Student: Which surface does this antibody Fv cover on its target, a polymer-forming cytoskeletal protein from Oceanidesulfovibrio?

The target: MAVKNDIHAFLGTGTSFEGTLRFQGMVRIDSKFEGTVESEGMLVLGEKAHIKGSVTVGQLVSAGTVDGELVATVSATLQKGSLFLGTLTTPTINMEEGARFEGRVIMNKEKPSDPVRPVSPGEGGDAFSSKEKKSWFKR

The starting design: VH: EVKLEESGGGLVQPGGSMKLSCVASGFSIKNKFMNWVRQSPEKGLDWVAEIFKISSNTVTHYAESVKGRFTISRDDSKNSVYLQMNNLRPEDTGIYYCTPFQDYPDYWGQGTLVTVSA VL: DVVMTQTPLSLPVSLGDQASISCRSSQSLLLINGDNYLHWFLQKPGQSPKLLIYKASNRASGVPERFSGSGSGTDFTLKISRVEAEDLGVYFCSQSVTYRHTFGGGTKLEIK

Co-folded model of the target and the binder:
């Protein structure tokens, strides 16, 4: 635990929450949460955690299930036994062996590679050839 | 320069097998989400499979139409991606493209033609 | 799966005309990071698709300013302010909100 601003909340097993959670420091959830989470701090999910909705945090450490859209502005760690369903946006992701991921990962907002080749090979080629067009649609 | 070269396509009978290769140059596939997308006149562009790594874990995803029949794999030391296709059907016919992916498929190879016909 | 519906299927134009192509999705392509994951490609005859516009409105490197993309959520438009001969071909939209990437059916831009 690199930065310690005391645990601000603990949602234990056997509880369920719907709504909006905003916090500083660290929150641990071991239960069901549906809704929105907004923080610059750390969210820690236990093995029985099931988060559904939209989450924006600084750091995520998850051993549980996330189903939805999550932004971790600093890093995300998916521990053994965890499940991530949906979209994860983060500059740094660590996935332990035995974690499961089914969804999109968005890292770094890189610009695309040039779609036009530096050399224009179509200038002397058969780019508009009707023969080439017919051949790739037939047989 | 960035280059993707697909190969291994050809004519095959229904029920047959084929393995496609894609070799990348000008960039490393190591930290990329590599995809196969196919194109046919009937179906247009049709996503097939994706492979990427997170830490030491390999994650693969498949279109429902190919799940169980196709296997995507990679060899980072050869900067290459593969698609093993088994139990091929006529509807698998098309031009198969290899694309590196981050937020969107920004570069496409020239493709390799797969024809599945009796 | 996210269904992408593209109109028109064929768009005959004269050189110098403005062209407008629509793409609609069955679900929102806007993520909480504020970006729309809708992309436009041009496929010229005998070539592979080439990226034109990424994330709804951003021109890829080397793409002329006459191409512009707009829209958010489920409704998107690609406009070409002055069609040139090099712009002819088939235009596709695609979404990357889900890992199951889906594409529009294409719009053929052709000379009258």
């Amino acid at each position: 635990m690199a930065v310690k601003n005391d645990i601000h909340a603990f949602l234990g097993t056997g509880t369920s929450f719907e709504g909006t959670l905003r916090f500083q420091g660290m929150v641990r959830i071991d239960s069901k949460f549906e809704g929105t989470v907004e923080s610059e701090g750390m969210l820690v999910l236990g093995e029985k955690a099931h988060i559904k909705g939209s989450v924006t945090v600084g750091q995520l450490v998850s051993a549980g299930t996330v189903d939805g859209e999550l932004v971790a502005t600093v890093s995300a760690t998916l521990q053994k036994g965890s499940l991530f369903l949906g979209t994860l946006t983060t500059p740094t992701i660590n996935m332990e062996e035995g974690a499961r991921f089914e969804g999109r990962v968005i890292m770094n907002k890189e610009k695309p590679s040039d779609p036009v080749r530096p050399v224009s090979p179509g200038e002397g080629g058969d780019a508009f050839s009707s023969k080439e067009k017919k051949s790739w649609f037939k047989r | 320069e960035v280059k993707l070269e697909e190969s291994g396509g050809g004519l095959v009978q229904p029920g047959g097998s084929m393995k496609l290769s894609c070799v990348a140059s000008g960039f490393s596939i190591k930290n990329k989400f590599m995809n196969w997308v196919r194109q046919s006149p009937e179906k247009g562009l049709d996503w097939v499979a994706e492979i990427f790594k997170i830490s030491s874990n390999t994650v693969t995803h498949y279109a429902e139409s190919v799940k169980g029949r196709f296997t995507i794999s990679r060899d980072d030391s050869k900067n290459s991606v593969y698609l093993q296709m088994n139990n091929l059907r006529p509807e698998d016919t098309g031009i198969y493209y290899c694309t590196p992916f981050q937020d969107y498929p920004d570069y496409w190879g020239q493709g390799t033609l797969v024809t599945v016909s009796a | 799966d996210v269904v992408m519906t593209q109109t028109p299927l064929s768009l005959p134009v004269s050189l110098g005309d403005q062209a407008s192509i629509s793409c609609r999705s069955s679900q929102s392509l806007l993520l909480i990071n504020g970006d729309n994951y809708l992309h436009w490609f041009l496929q010229k005859p005998g070539q592979s698709p080439k990226l034109l516009i990424y994330k709804a409105s951003n021109r890829a490197s080397g793409v002329p300013e006459r191409f512009s993309g707009s829209g958010s959520g489920t409704d998107f438009t690609l406009k070409i302010s002055r069609v040139e001969a090099e712009d002819l071909g088939v235009y596709f939209c695609s979404q990357s909100v889900t890992y199951r990437h889906t594409f529009g059916g294409g719009t053929k831009l052709e000379i009258k």

Tutor: Mostly strands, including target I93, M95 and F101 through I106, plus parts of the tail beyond. Numbering runs sequentially along each chain. Every structure and outcome here is computed rather than measured.

Student: What do heavy-chain E50S and light-chain Y54K do to the strength of the complex?

Tutor: They weaken it greatly, in the prediction. Light-chain Y54 packs on target P112, whereas lysine finds no steady partner, nor does either residue at heavy-chain 50. The pose changes, and either mutation could be responsible.

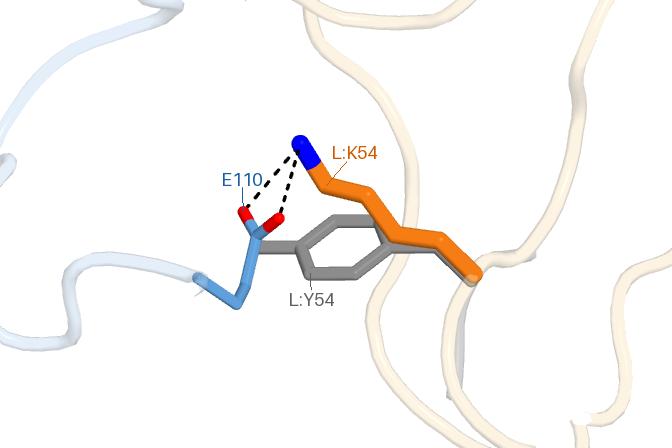
Light-chain Y54K near target E110, with the old binder laid onto the new pose (old side chain gray, new orange, target blue). Only one of the repeated predictions is pictured each time, with dashes for its possible hydrogen bonds; only those that persist from model to model count as bonds in the text.

Student: Is heavy-chain I54L likely to hurt the interaction?

Tutor: No, it probably stays the same. In CDR-H2, isoleucine packs on target I93 and M95; leucine also reaches F101 and V105. This hydrophobic patch seems to accept either shape. The starting design remains the running best.

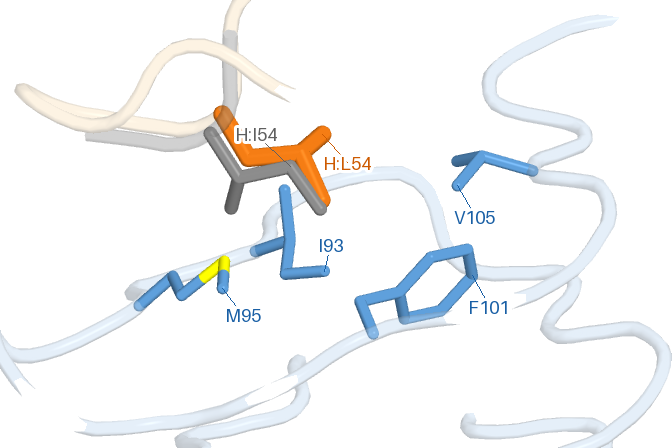
Heavy-chain I54L with target I93, M95, F101 and V105.

Student: Tell me whether light-chain S61G affects binding.

Tutor: It doesn't appear to in the model, so serine stays. Its hydrogen bond to target D114 disappears, and glycine only grazes P115. A new bond from light-chain S48 to target K133 may compensate.

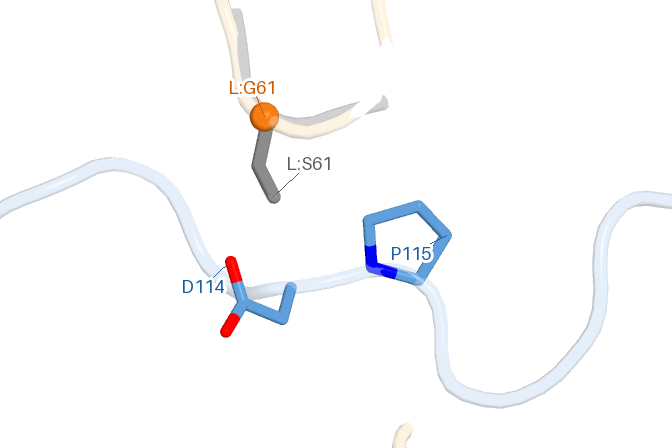
Light-chain S61G with target D114 and P115.

Student: Judge heavy-chain I54L with light-chain I32S: does binding drop?

Tutor: Yes, predicted binding drops sharply, and no reliable pose emerges. In CDR-L1, I32 packs on target S54, E69 and V71 and bonds to E69 through its backbone. Since I54L alone is tolerated, suspicion falls on the small, polar serine.

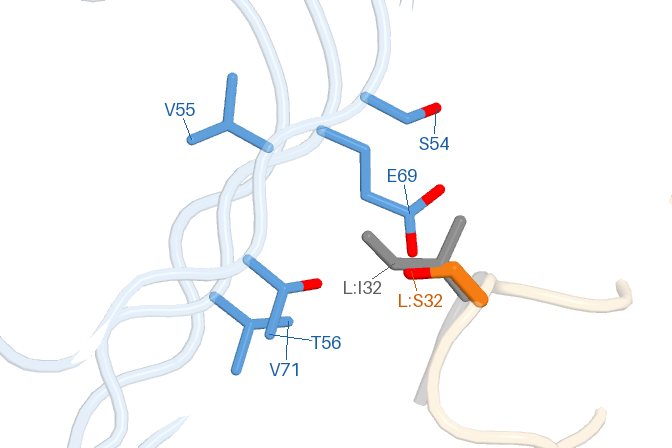
Light-chain I32S laid onto the earlier pose, near target S54, E69 and V71.

Student: What does heavy-chain P100M do to the complex?

Tutor: It strengthens the modelled complex and becomes the running best. Proline has no steady contact and methionine merely brushes target K111, so contacts don't explain it. Removing proline's backbone constraint may let CDR-H3 settle differently.

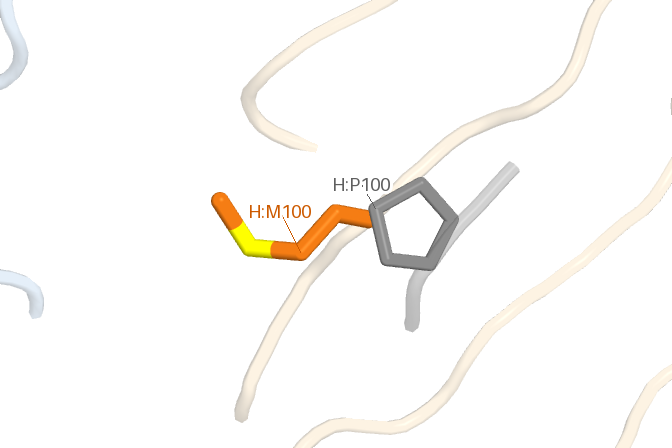
Heavy-chain P100M, with no target residue close enough to draw.

Student: Would heavy-chain I54L and Q102F with light-chain S96G and V97P hurt?

Tutor: Yes, they likely hurt badly, leaving no trustworthy pose. In the running best, light-chain S96 makes a backbone hydrogen bond to target R104, which light-chain V97 and heavy-chain Q102 graze. Glycine and proline might distort CDR-L3 there, but no single cause is isolated.

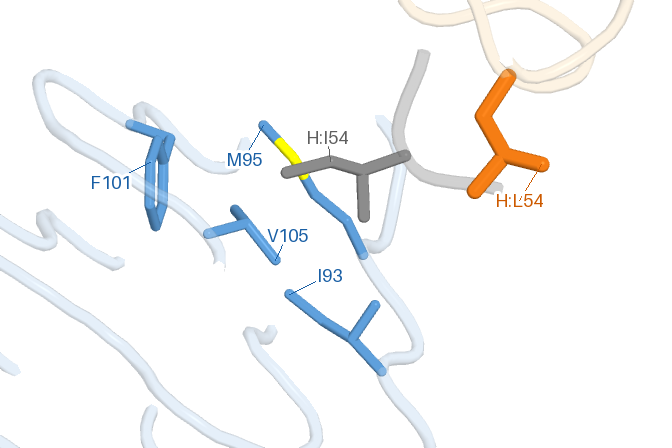
Heavy-chain I54L laid onto the earlier pose, near target I93, M95, F101 and V105.

Student: Tell me whether heavy-chain Y104G with light-chain S96D affects binding.

Tutor: Not noticeably in the prediction, so neither is kept. Aspartate retains the backbone bond to target R104 and adds a salt bridge, while glycine loses tyrosine's bond to the target K111 backbone. These may cancel, or both may matter little.

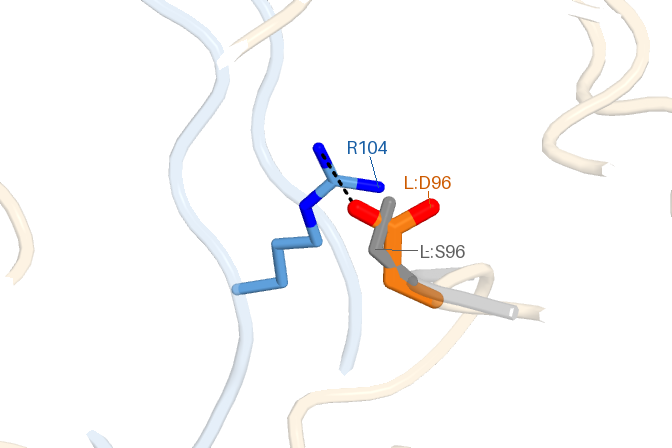
Light-chain S96D with target R104.

Student: Judge heavy-chain S55A, V59I, F101Y and Y104V: does binding drop?

Tutor: Yes, computed binding drops. The isoleucine gains packing on target M95 and F101, and the new tyrosine on R104. But alanine and valine lose hydrogen bonds to the backbones of target M95 and K111, which may outweigh that packing.

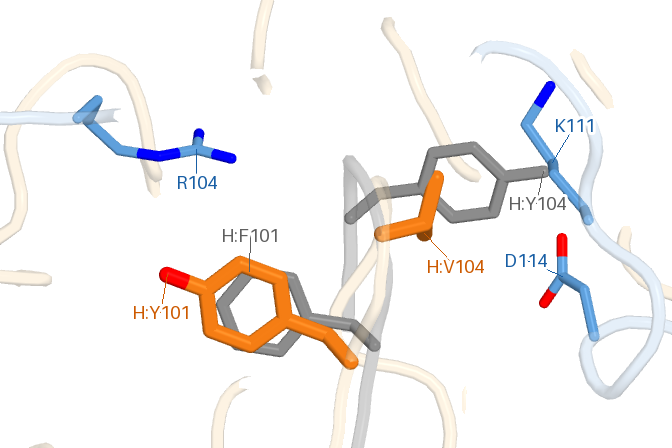
Heavy-chain Y104V and F101Y with target R104, K111 and D114.

Student: What about heavy-chain I54V and Y104G with light-chain I32G and N33G?

Tutor: They weaken the predicted complex severely, with no dependable pose. All four shrink side chains, including heavy-chain I54 on the hydrophobic patch and light-chain I32 against target V71. Losing I32 again accompanies a collapse, though the other mutations may contribute.

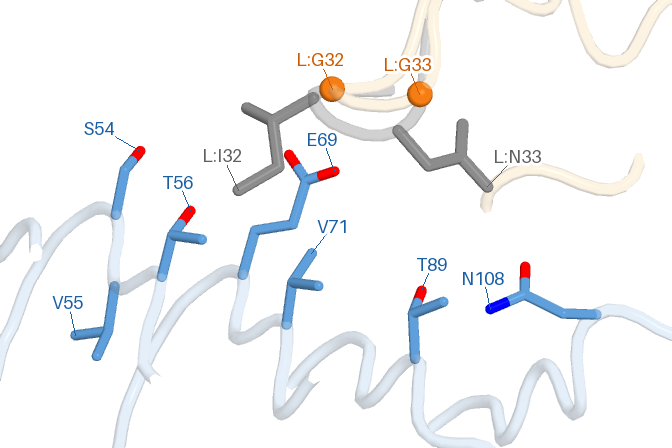
Light-chain I32G and N33G laid onto the earlier pose, near target S54, E69, V71 and T89.

Student: Are heavy-chain N57V and light-chain H101F likely to hurt?

Tutor: No, they should help, and both join the running best. Valine gives up asparagine's bond to the target M95 backbone but packs on M95 and E97, plausibly suiting methionine's nonpolar side chain. Light-chain 101 has no steady contact either way, while nearby Y99 gains packing on target R104. The credit can't be divided.

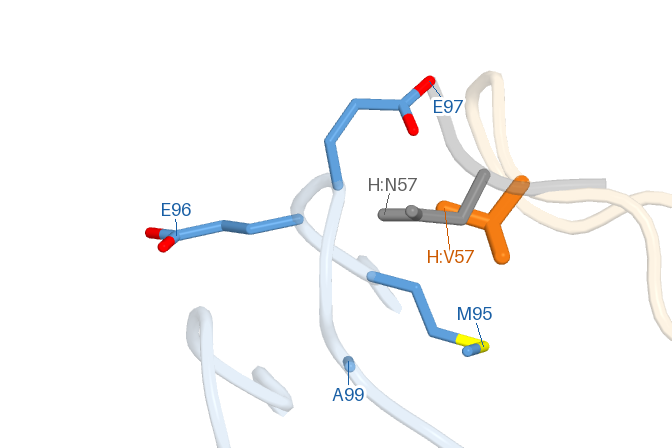
Heavy-chain N57V with target M95, E96, E97 and A99.

Student: Tell me whether heavy-chain F33K, I54V, S55N and S56L affect binding.

Tutor: They seem to: modelled binding weakens greatly. F33 packs on target V105; lysine bonds to that residue's backbone but puts positive charge near R104, a plausible penalty. Valine still packs on target I93 and M95, asparagine bonds to N94 instead of M95, and leucine finds no steady partner.

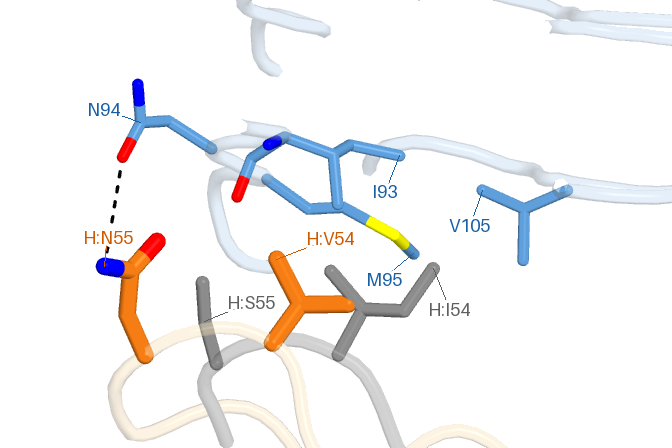
Heavy-chain I54V and S55N with target I93, N94, M95 and V105.

Student: Judge heavy-chain F27D, V59F, D106S and Y107A: does binding drop?

Tutor: Yes, a steep drop is predicted. The new phenylalanine packs on target M95 and F101, but heavy-chain V57 loses M95, perhaps through crowding. Positions 106 and 107 lose faint contacts with the target's tail. Position 27 has no steady contact, though a charge there could disturb CDR-H1's fold.

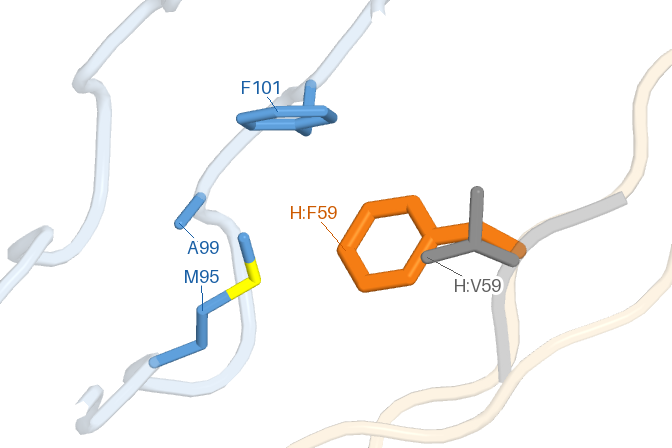
Heavy-chain V59F near target M95, A99 and F101, with the old binder laid onto the new pose.

Student: What do light-chain Y37N and T98I do to the complex?

Tutor: They weaken it substantially in the model. Tyrosine packs on target I106, which the shorter asparagine hardly reaches, while position 98 only skims R104 either way. Light-chain Y99 also loses its bond to target E102 and its packing on R104. The missing ring is a plausible, unproven cause.

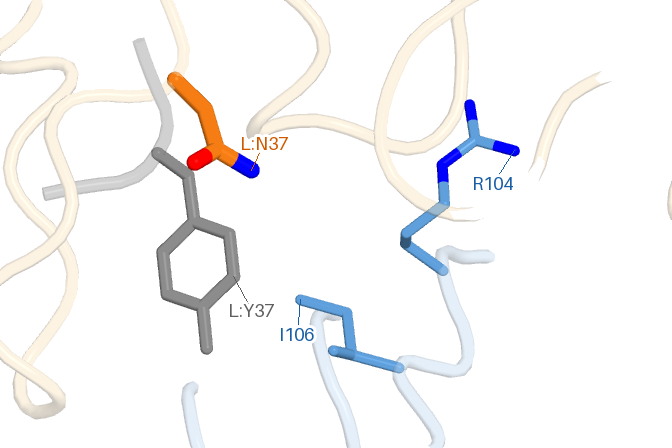
Light-chain Y37N with target R104 and I106.

Student: Would heavy-chain K32D, S55N and Y107Q with light-chain N33D hurt?

Tutor: No, they should help, and all four enter the running best. Heavy-chain N55 preserves serine's bond to the target M95 backbone, D32 and Q107 have no steady contacts, and light-chain D33 only grazes target V71 and T89. The gain may come from the shifted pose, where heavy-chain D103 packs on target I106 and light-chain K55 bonds to target N108. S55N also appears in a much weaker variant, so context seems to matter.

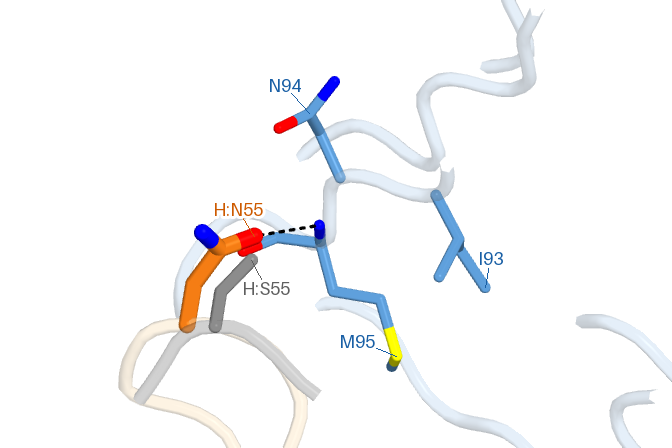
Heavy-chain S55N with target I93, N94 and M95.

Student: Tell me whether light-chain T98V and Y99V affect binding.

Tutor: They seem to: predicted binding weakens. Y99 bonds to target E102 and packs along E102, G103 and R104. Its replacement packs only on G103. Both valines make backbone bonds to target R104, apparently too little compensation.

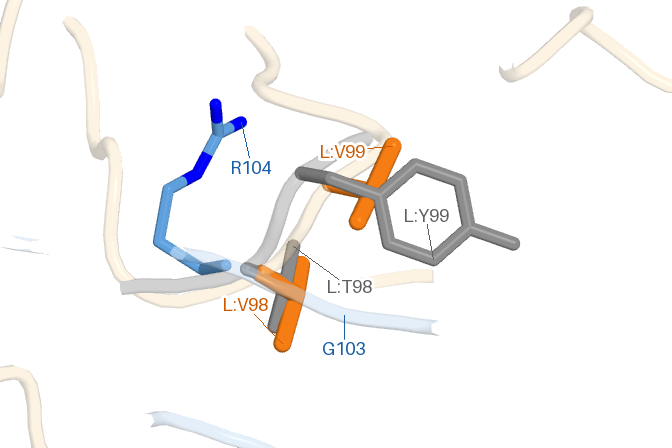
Light-chain Y99V and T98V near target G103 and R104, with the old binder laid onto the new pose.

Student: Judge light-chain Y99P: does binding drop?

Tutor: Yes, it drops in the model. Proline also packs on target G103 but loses E102, and heavy-chain F52 again slips off target F101, despite a salt bridge from heavy-chain E50 to target R104. This single mutation suggests that tyrosine's reach and hydroxyl matter.

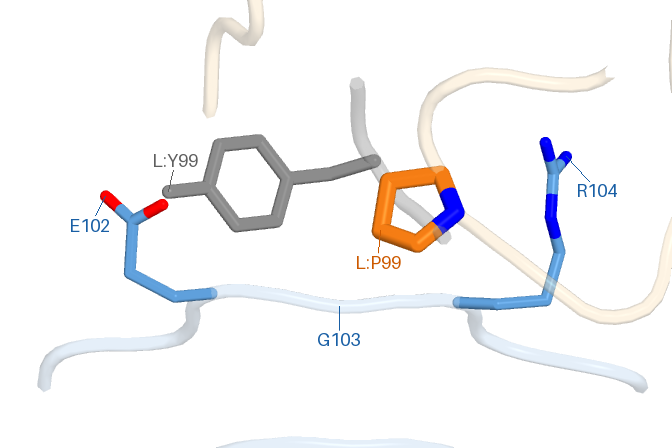
Light-chain Y99P with target E102, G103 and R104.

Student: Which design is best overall?

Tutor: The one carrying heavy-chain K32D, S55N, N57V, P100M and Y107Q with light-chain N33D and H101F. It is predicted to bind far better than the start, with a confident interface.

Its sequence: VH: EVKLEESGGGLVQPGGSMKLSCVASGFSIKNDFMNWVRQSPEKGLDWVAEIFKINSVTVTHYAESVKGRFTISRDDSKNSVYLQMNNLRPEDTGIYYCTMFQDYPDQWGQGTLVTVSA VL: DVVMTQTPLSLPVSLGDQASISCRSSQSLLLIDGDNYLHWFLQKPGQSPKLLIYKASNRASGVPERFSGSGSGTDFTLKISRVEAEDLGVYFCSQSVTYRFTFGGGTKLEIK

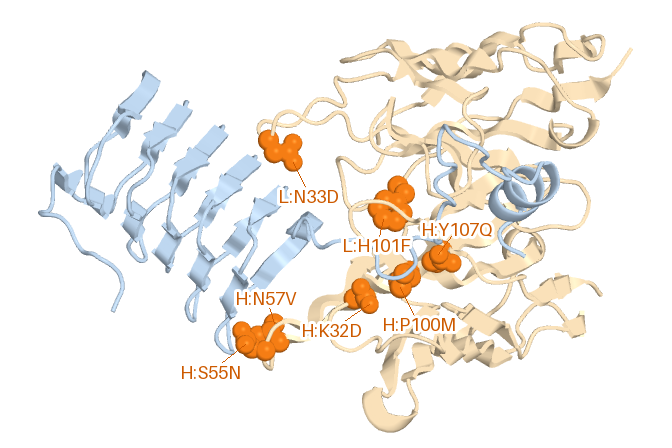
The final complex, target pale blue and binder pale orange, with side chains that differ from the start as orange spheres.

Student: So what does this target want from a binder?

Tutor: The predictions favor hydrophobic side chains at heavy-chain 33, 52, 54 and 57, covering target I93, M95, F101 and V105, with a polar residue at heavy-chain 55 bonding to the M95 backbone. They prefer methionine to proline at heavy-chain 100. On the light chain, they favor I32 against target S54, E69 and V71, Y37 on I106, and Y99 along E102 through R104. Light-chain framework residues also pack on target W136, though no round tests that directly.

They disfavor replacing light-chain Y99 with valine or proline. Less certainly, since the mutations come in groups, they argue against shrinking light-chain I32 or Y37, placing positive charge near target R104, and putting glycine or proline at light-chain 96 and 97.